The target is a metallopeptidase domain-containing protein from an unclassified Pyrobaculum, and the sequence studied here may represent a single domain of it. Its binding site is mostly helical, with a short stretch of loop, and mixes hydrophobic side chains with charges of both signs. The binder is a nanobody (VHH) of 124 residues.

Target sequence: MEKIERILERYKIYIGVKDVKLVVRPYKTRDAFSDLTNRVIYLNEYLIDDEEVVEYLILRELIHIRLHMYPPMRYTGGLSYAEKFENTLYFLIPKEKVEEIREKMVKKLIEANRRLQ

Starting nanobody sequence: DVQLVESGGGLVQPGGSLRLSCAASGFTFSKYWMSWFRQAPGKEREFIGAISSGTGRAYYAVSEKGRFTISRDNSKNTLYLQMNSLRPEDTAVYYCAAVDRRRFVLDPDGIDYWGQGTLVTVSS

Modelled complex:
Amino acid sequence: MEKIERILERYKIYIGVKDVKLVVRPYKTRDAFSDLTNRVIYLNEYLIDDEEVVEYLILRELIHIRLHMYPPMRYTGGLSYAEKFENTLYFLIPKEKVEEIREKMVKKLIEANRRLQ
Amino acid sequence: DVQLVESGGGLVQPGGSLRLSCAASGFTFSKYWMSWFRQAPGKEREFIGAISSGTGRAYYAVSEKGRFTISRDNSKNTLYLQMNSLRPEDTAVYYCAAVDRRRFVLDPDGIDYWGQGTLVTVSS
Repeated sequence: MEKIERILERYKIYIGVKDVKLVVRPYKTRDAFSDLTNRVIYLNEYLIDDEEVVEYLILRELIHIRLHMYPPMRYTGGLSYAEKFENTLYFLIPKEKVEEIREKMVKKLIEANRRLQ
Repeated sequence: DVQLVESGGGLVQPGGSLRLSCAASGFTFSKYWMSWFRQAPGKEREFIGAISSGTGRAYYAVSEKGRFTISRDNSKNTLYLQMNSLRPEDTAVYYCAAVDRRRFVLDPDGIDYWGQGTLVTVSS
């Protein structure tokens, strides 16, 4: 829990988002999600034992919160939501590593669902 | 226009086998994680399994217990589901799904594109 809060604080500063709360809950099908308006990140309890996964999930959700607060402006010919999301994410975590993390995460969720039977 | 079109559904006896296909068009198939879901009458859509865009490795829900095999052929933009040892509880509409790299494959809300579904009926 303390390590997860440290990760949140680091990326909060880098992404430029304030007043973000972190909630850990057991989910069957979800890795993480956010209440974008109230700035609450919900992490799946079954994924928090792997630091790489936690780092990826927190970063991913912070970027969504950021883009909700400051949506891309079309008038300037700027990047789309998807482009801004991917540019920010892949700058911090290389694309190939993100794919590795996603495969690991799917494996962990399937394993966790086995224990719930 | 993005299209996912499932085929191969039908009526089969318990213990039988079916092979479902999903023909994809309108997007770069090789960049997407692809997955199979099913929905029995009166139930929520259930994750069956997924196959990665990178390694092409397949991951399966615990409930299938080794009876199903997911494969993909990127040269034909086609996803496959081989189902063996079918049971009446496998009766459902089976959906092909495409997932962008920004989202999670087990969550229906993380699906960019859905197929229309193909009905599989296992008659007991």

Residues are numbered sequentially along each chain, without an antibody numbering scheme. In the starting complex, binder W33 in CDR1 and Y59 in CDR2 lie against the target helix bearing E103 and V106. CDR3 touches the same helix and also reaches target A82, F85 and the loop from T29 to D31. Each variant is made from the best design so far, the incumbent, and compared with it. All structures and binding effects described here are computational estimates that only experiments could confirm.

## Variant 1: W33E

W33E, in CDR1, is predicted to weaken binding greatly. The tryptophan donates a hydrogen bond to target E99 and rests against target R102, E103 and V106. Glutamate cannot be placed reliably in the model, so any explanation is an inference: it removes a broad aromatic surface and brings a negative charge toward two acidic target residues. The starting design remains the incumbent.

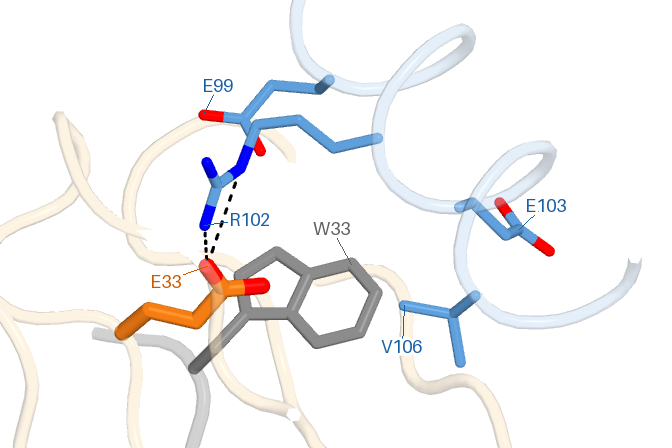
The W33E site with target E99, R102, E103 and V106, showing the old side chain in gray, the new one in orange and target residues in blue. Only one of the repeated predictions is pictured each time, with dashes for its possible hydrogen bonds; a bond that most other predictions lack is treated as absent in the text.

## Variant 2: L106T

Predicted binding is essentially unchanged by L106T in CDR3. Leucine contacts target T29 and L109, whereas threonine keeps the L109 contact and forms a hydrogen bond to the backbone of T29. The polar interaction may compensate for the smaller hydrophobic surface. The mutation is not carried forward.

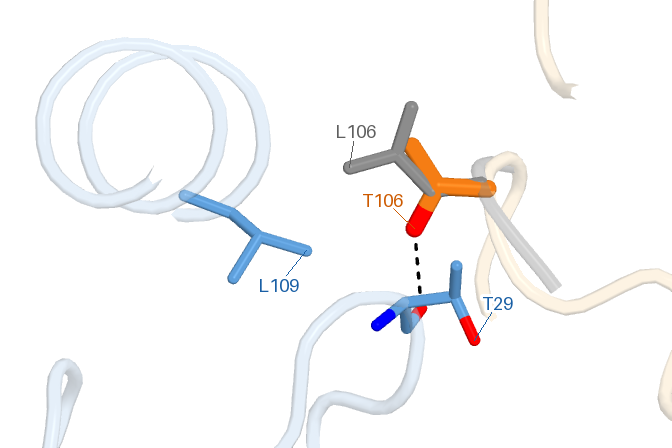
Binder mutation L106T beside target T29 and L109.

## Variant 3: R103G

The CDR3 variant R103G is expected to be a stronger binder and becomes the incumbent. The arginine interacts with target R102 through a backbone hydrogen bond, with no evident role for its side chain. Glycine only grazes target R60 and R102, but nearby binder R101 gains a backbone hydrogen bond to target Y56. Removing a positive charge near two target arginines may help, as may the wider range of backbone conformations open to glycine.

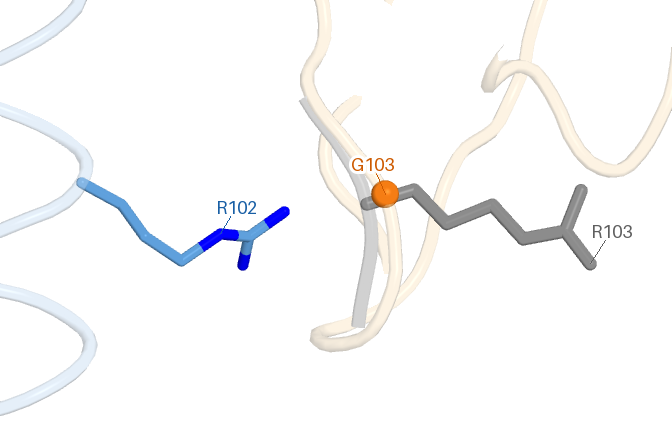
Binder mutation R103G with target R102.

## Variant 4: R101V

R101V, also in CDR3, is predicted to strengthen binding. The arginine forms a salt bridge with target E86 and both touches and hydrogen-bonds to target Y90. Valine gives up those polar bonds, keeps the backbone hydrogen bond to target Y56, and settles among target Y56, F85, L89, Y90 and R102.

This largely aromatic and aliphatic patch probably suits a compact hydrophobic residue better than a long, charged one. Other binder residues may contribute too, as K31 takes up a salt bridge with target E86 and binder R102 gains packing and a backbone hydrogen bond with target H64. The incumbent is now R103G+R101V.

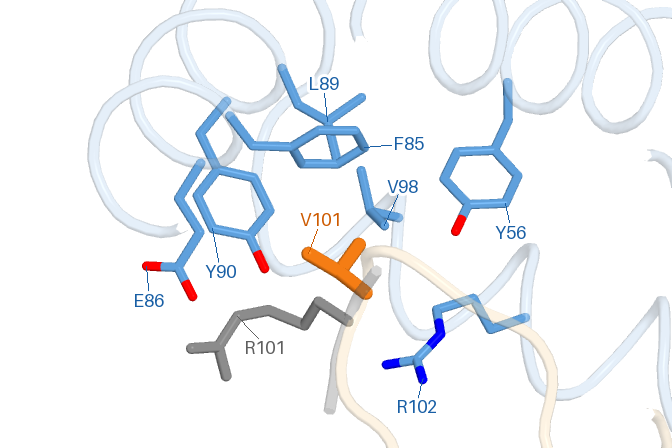
Binder mutation R101V among target Y56, F85, E86, L89, Y90, V98 and R102.

## Variant 5: V101D

At the same position, V101D is predicted to weaken binding. Aspartate preserves the backbone bond to target Y56 and adds a hydrogen bond to target Y90, but no longer packs against Y56 or F85. Its carboxylate also lies near target E86, which loses its salt bridge with binder K31. Charge repulsion and the cost of drawing an acid out of water plausibly outweigh the added bond, and valine stays.

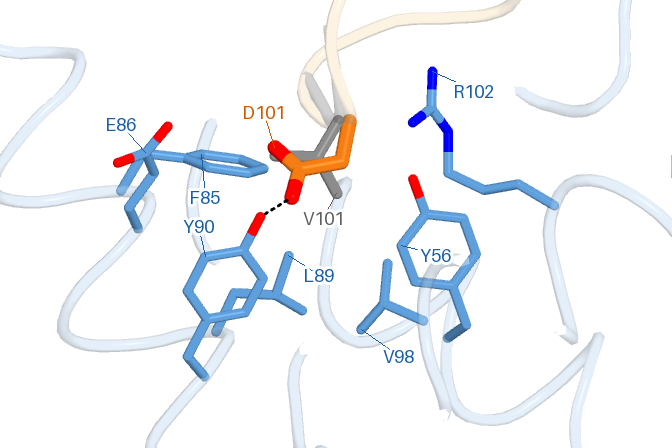
Binder mutation V101D with target Y56, F85, E86, L89, Y90, V98 and R102.

## Variant 6: W33H

A much weaker binder is expected from W33H in CDR1. Histidine hydrogen-bonds to target E99 and R102, yet lacks the packing of tryptophan against target R102, E103 and V106. Binder S53 also loses its hydrogen bond to target E99, and binder F104 its contact with target T29. Polar bonds from a smaller ring appear unable to replace the broad indole surface, so the incumbent stands.

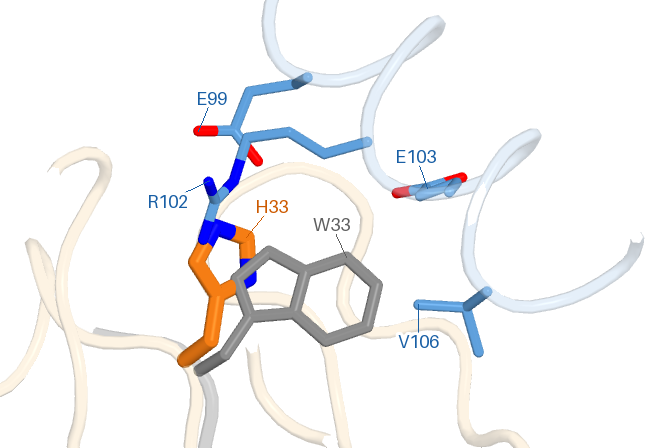
Binder mutation W33H facing target E99, R102, E103 and V106.

## Variant 7: W33Q

W33Q is predicted to weaken binding sharply and is set aside. Glutamine forms a hydrogen bond to target R102 in place of the tryptophan's packing and its bond to target E99. Binder V101 and G103 gain backbone hydrogen bonds to target R102, without making up the loss. Since glutamine is neutral, the result suggests that charge alone does not account for the outcome of W33E.

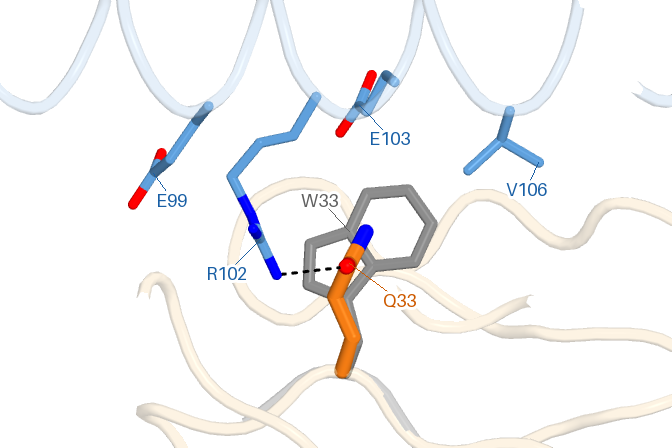
Binder mutation W33Q alongside target E99, R102, E103 and V106.

## Variant 8: D109S

With D109S in CDR3, the nanobody is expected to bind about as well as the incumbent. The aspartate forms a salt bridge with target R30 in the starting model but makes only marginal contact in the incumbent, and serine offers a hydrogen bond to the same arginine. This looks like an exchange of one modest polar interaction for another. Aspartate is retained.

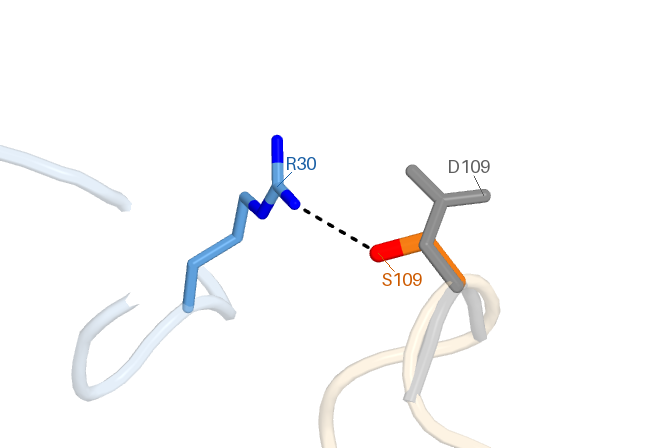
Binder mutation D109S near target R30.

## Variant 9: V99F

V99F, near the beginning of CDR3, is predicted to weaken binding considerably. Valine only brushes target R102 and phenylalanine finds no stable target contact, so direct interactions explain little. Elsewhere, binder K31 loses its salt bridge with target E86, binder V101 its packing against target Y56, and binder G103 its backbone bond to target R60. New contacts with target T29 and I110 do not compensate. The bulky ring may shift the way CDR3 sits on the site, and the incumbent keeps its valine.

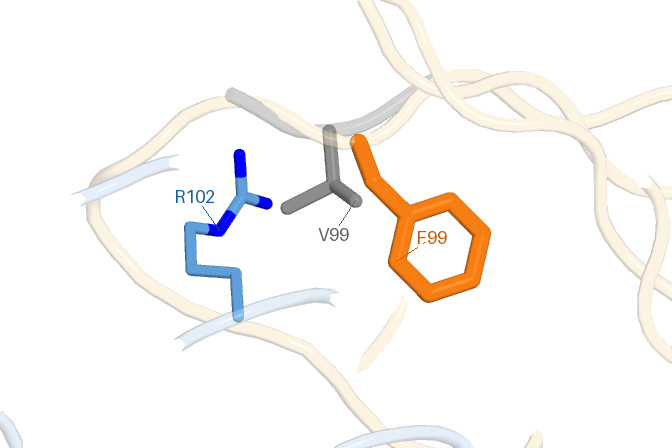
Binder mutation V99F with target R102.

## Variant 10: S52Y

The CDR2 variant S52Y is expected to be a weaker binder and is not adopted. Serine touches target E103 and hydrogen-bonds to it, whereas tyrosine lies against target E99 instead. Binder T55 also loses its bond to target E103, and binder F104 its contact with target T29. Tyrosine carries its hydroxyl much farther from the backbone, which probably prevents it from serving the same compact polar network.

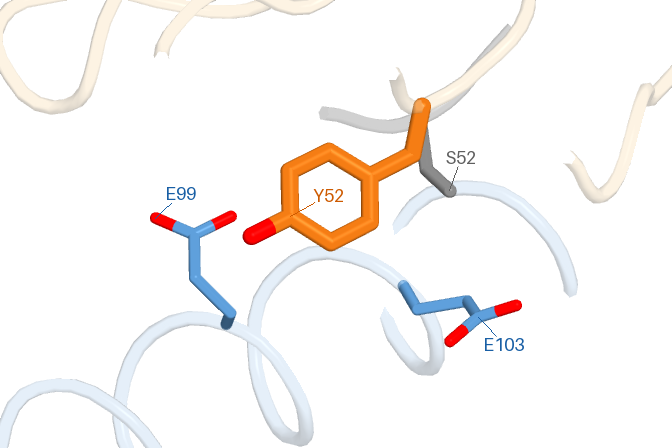
Binder mutation S52Y beside target E99 and E103.

## Variant 11: S52H

S52H leaves predicted binding about level. Histidine stays against target E103 without the serine's hydrogen bond. Binder W33 and S53 lose their bonds to target E99 and W33 its contact with target R102, while binder Y59 gains packing against target I110. These changes do not readily explain a neutral outcome, although they suggest that the serine hydroxyl is dispensable. The incumbent is unchanged.

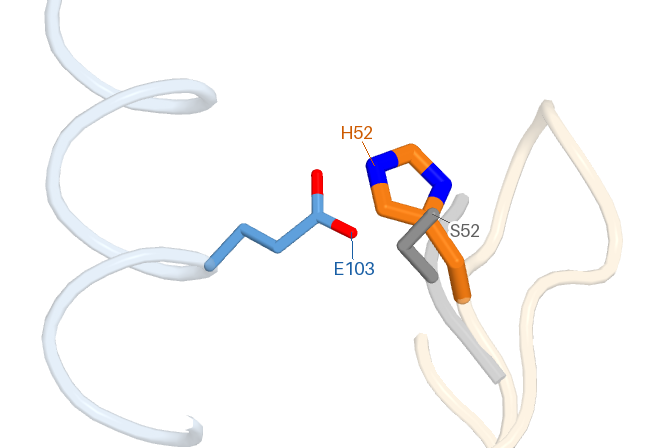
Binder mutation S52H next to target E103.

## Variant 12: W33D

In CDR1, W33D is predicted to weaken binding. Aspartate forms a salt bridge with target R102 but loses the tryptophan's packing, and neither it nor binder S53 bonds to target E99. The salt bridge may explain why the penalty is smaller than for histidine or glutamine. Negative charge as such seems insufficient, given the large loss with glutamate in the starting design. Tryptophan is kept.

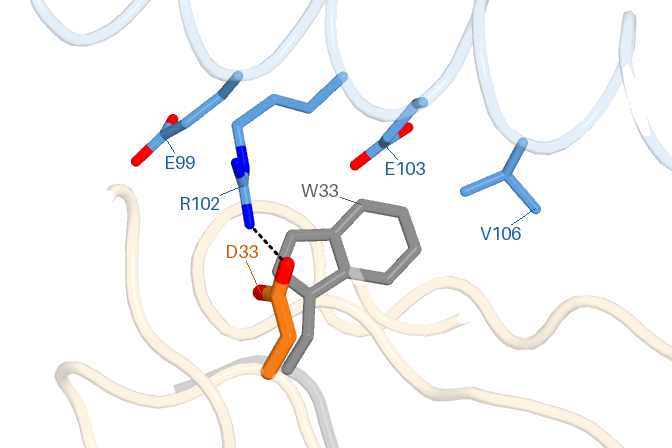
Binder mutation W33D with target E99, R102, E103 and V106.

## Variant 13: Y59F

No appreciable change in binding is predicted for Y59F in CDR2. Removing the hydroxyl eliminates a hydrogen bond to target E103, but the ring still rests on target V106 and K107 and also contacts E103. The aromatic surface therefore seems to matter more than the hydroxyl. The incumbent retains tyrosine.

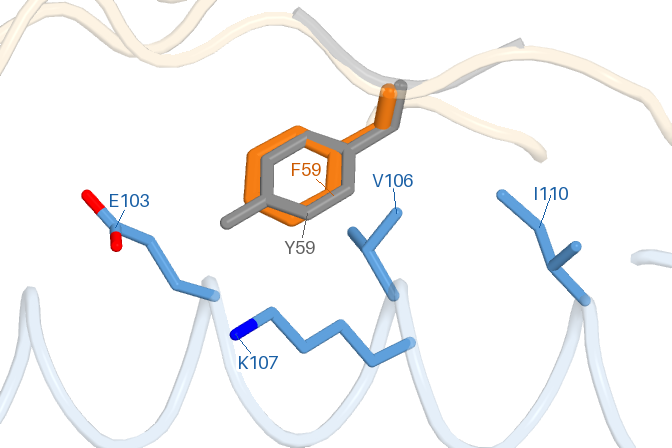
Binder mutation Y59F with target E103, V106, K107 and I110.

## Variant 14: D100S

D100S, in CDR3, is predicted to strengthen binding and joins the incumbent. The aspartate sits close to the like charge of target E86, and serine removes this pairing while keeping the backbone hydrogen bond to target R102. Target E86 now packs against binder V101 and forms a salt bridge with binder R102 instead of K31. Binder F104 gains contact with target R30, although binder T55 loses its bond to target E103 and binder V101 its contact with target F85. Relief of repulsion near E86 is a plausible source of the net gain.

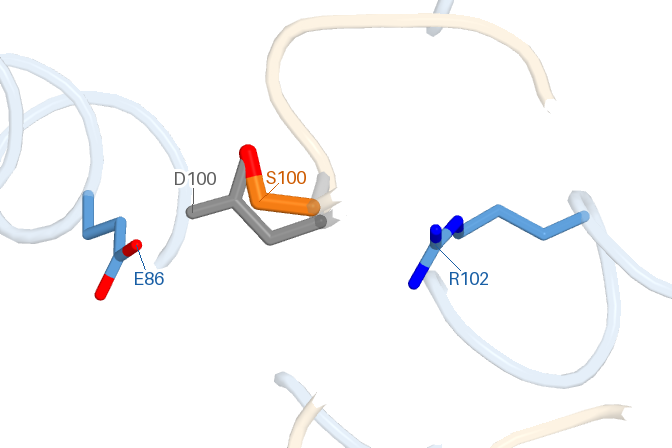
Binder mutation D100S with target E86 and R102.

## Variant 15: W33P

The CDR1 variant W33P is expected to be a far weaker binder and is not carried forward. Proline makes only glancing contact with target R102, supplying neither the tryptophan's packing nor its bond to target E99. Binder S52 loses its bond to target E103, binder F104 its contacts with target T29 and R30, and binder K31 approaches the like charge of target K95. Proline may constrain the backbone unfavorably, but loss of the indole is the feature shared by every mutation at this position.

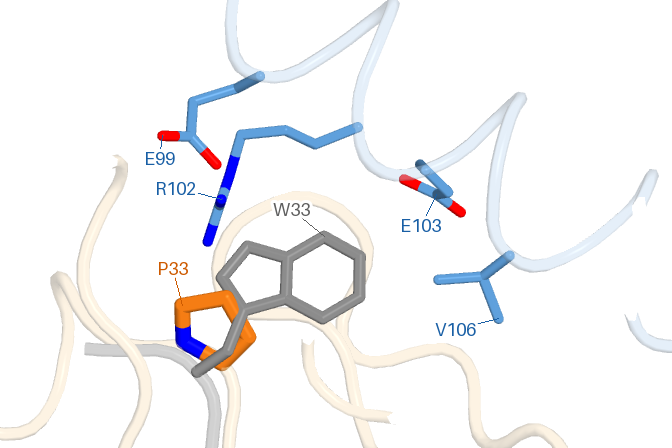
Binder mutation W33P opposite target E99, R102, E103 and V106.

## The final design and the preferences of the site

The best design is R103G+R101V+D100S, which is expected to be a far stronger binder than the starting nanobody. Its interface is modelled with confidence.

Final nanobody sequence: DVQLVESGGGLVQPGGSLRLSCAASGFTFSKYWMSWFRQAPGKEREFIGAISSGTGRAYYAVSEKGRFTISRDNSKNTLYLQMNSLRPEDTAVYYCAAVSVRGFVLDPDGIDYWGQGTLVTVSS

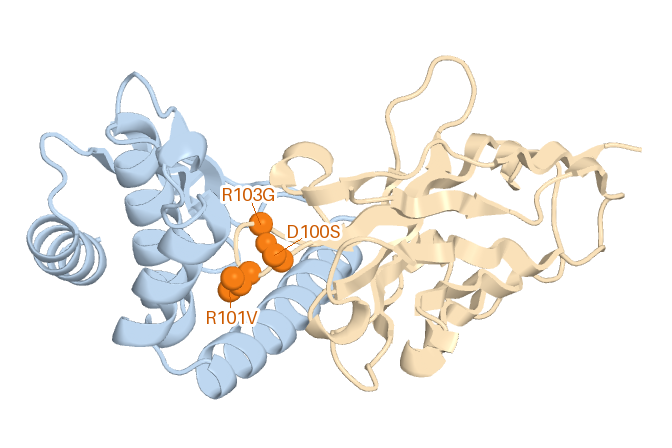
The whole final complex, with the target in pale blue, the binder in pale orange and the side chains changed by R103G+R101V+D100S as orange spheres.

Along the target helix from E99 to K107, the predictions favor aromatic packing. Tryptophan at binder position 33 outperforms every replacement tried, while position 59 accepts either tyrosine or phenylalanine. Binder position 52 tolerates serine or histidine, but fares worse with tyrosine.

Around the target loop and L109, binder F104 and L106 supply packing, and binder D107 and D109 pair with target R30. Threonine at binder position 106 and serine at 109 are each tolerated. Binder F104 and D107 are untested, as is binder R102 against target Y81, A82, F85 and E86, so their value is inferred from contacts alone.

In the first part of CDR3, the predictions favor small, uncharged side chains: serine at 100, a compact hydrophobe such as valine at 101 to meet target Y56 and L89, and glycine at 103 beside target R60 and R102. They argue against an acid at binder position 100 or 101 near target E86, arginine at binder position 101 or 103, a bulky ring at binder position 99, and giving up the tryptophan at 33.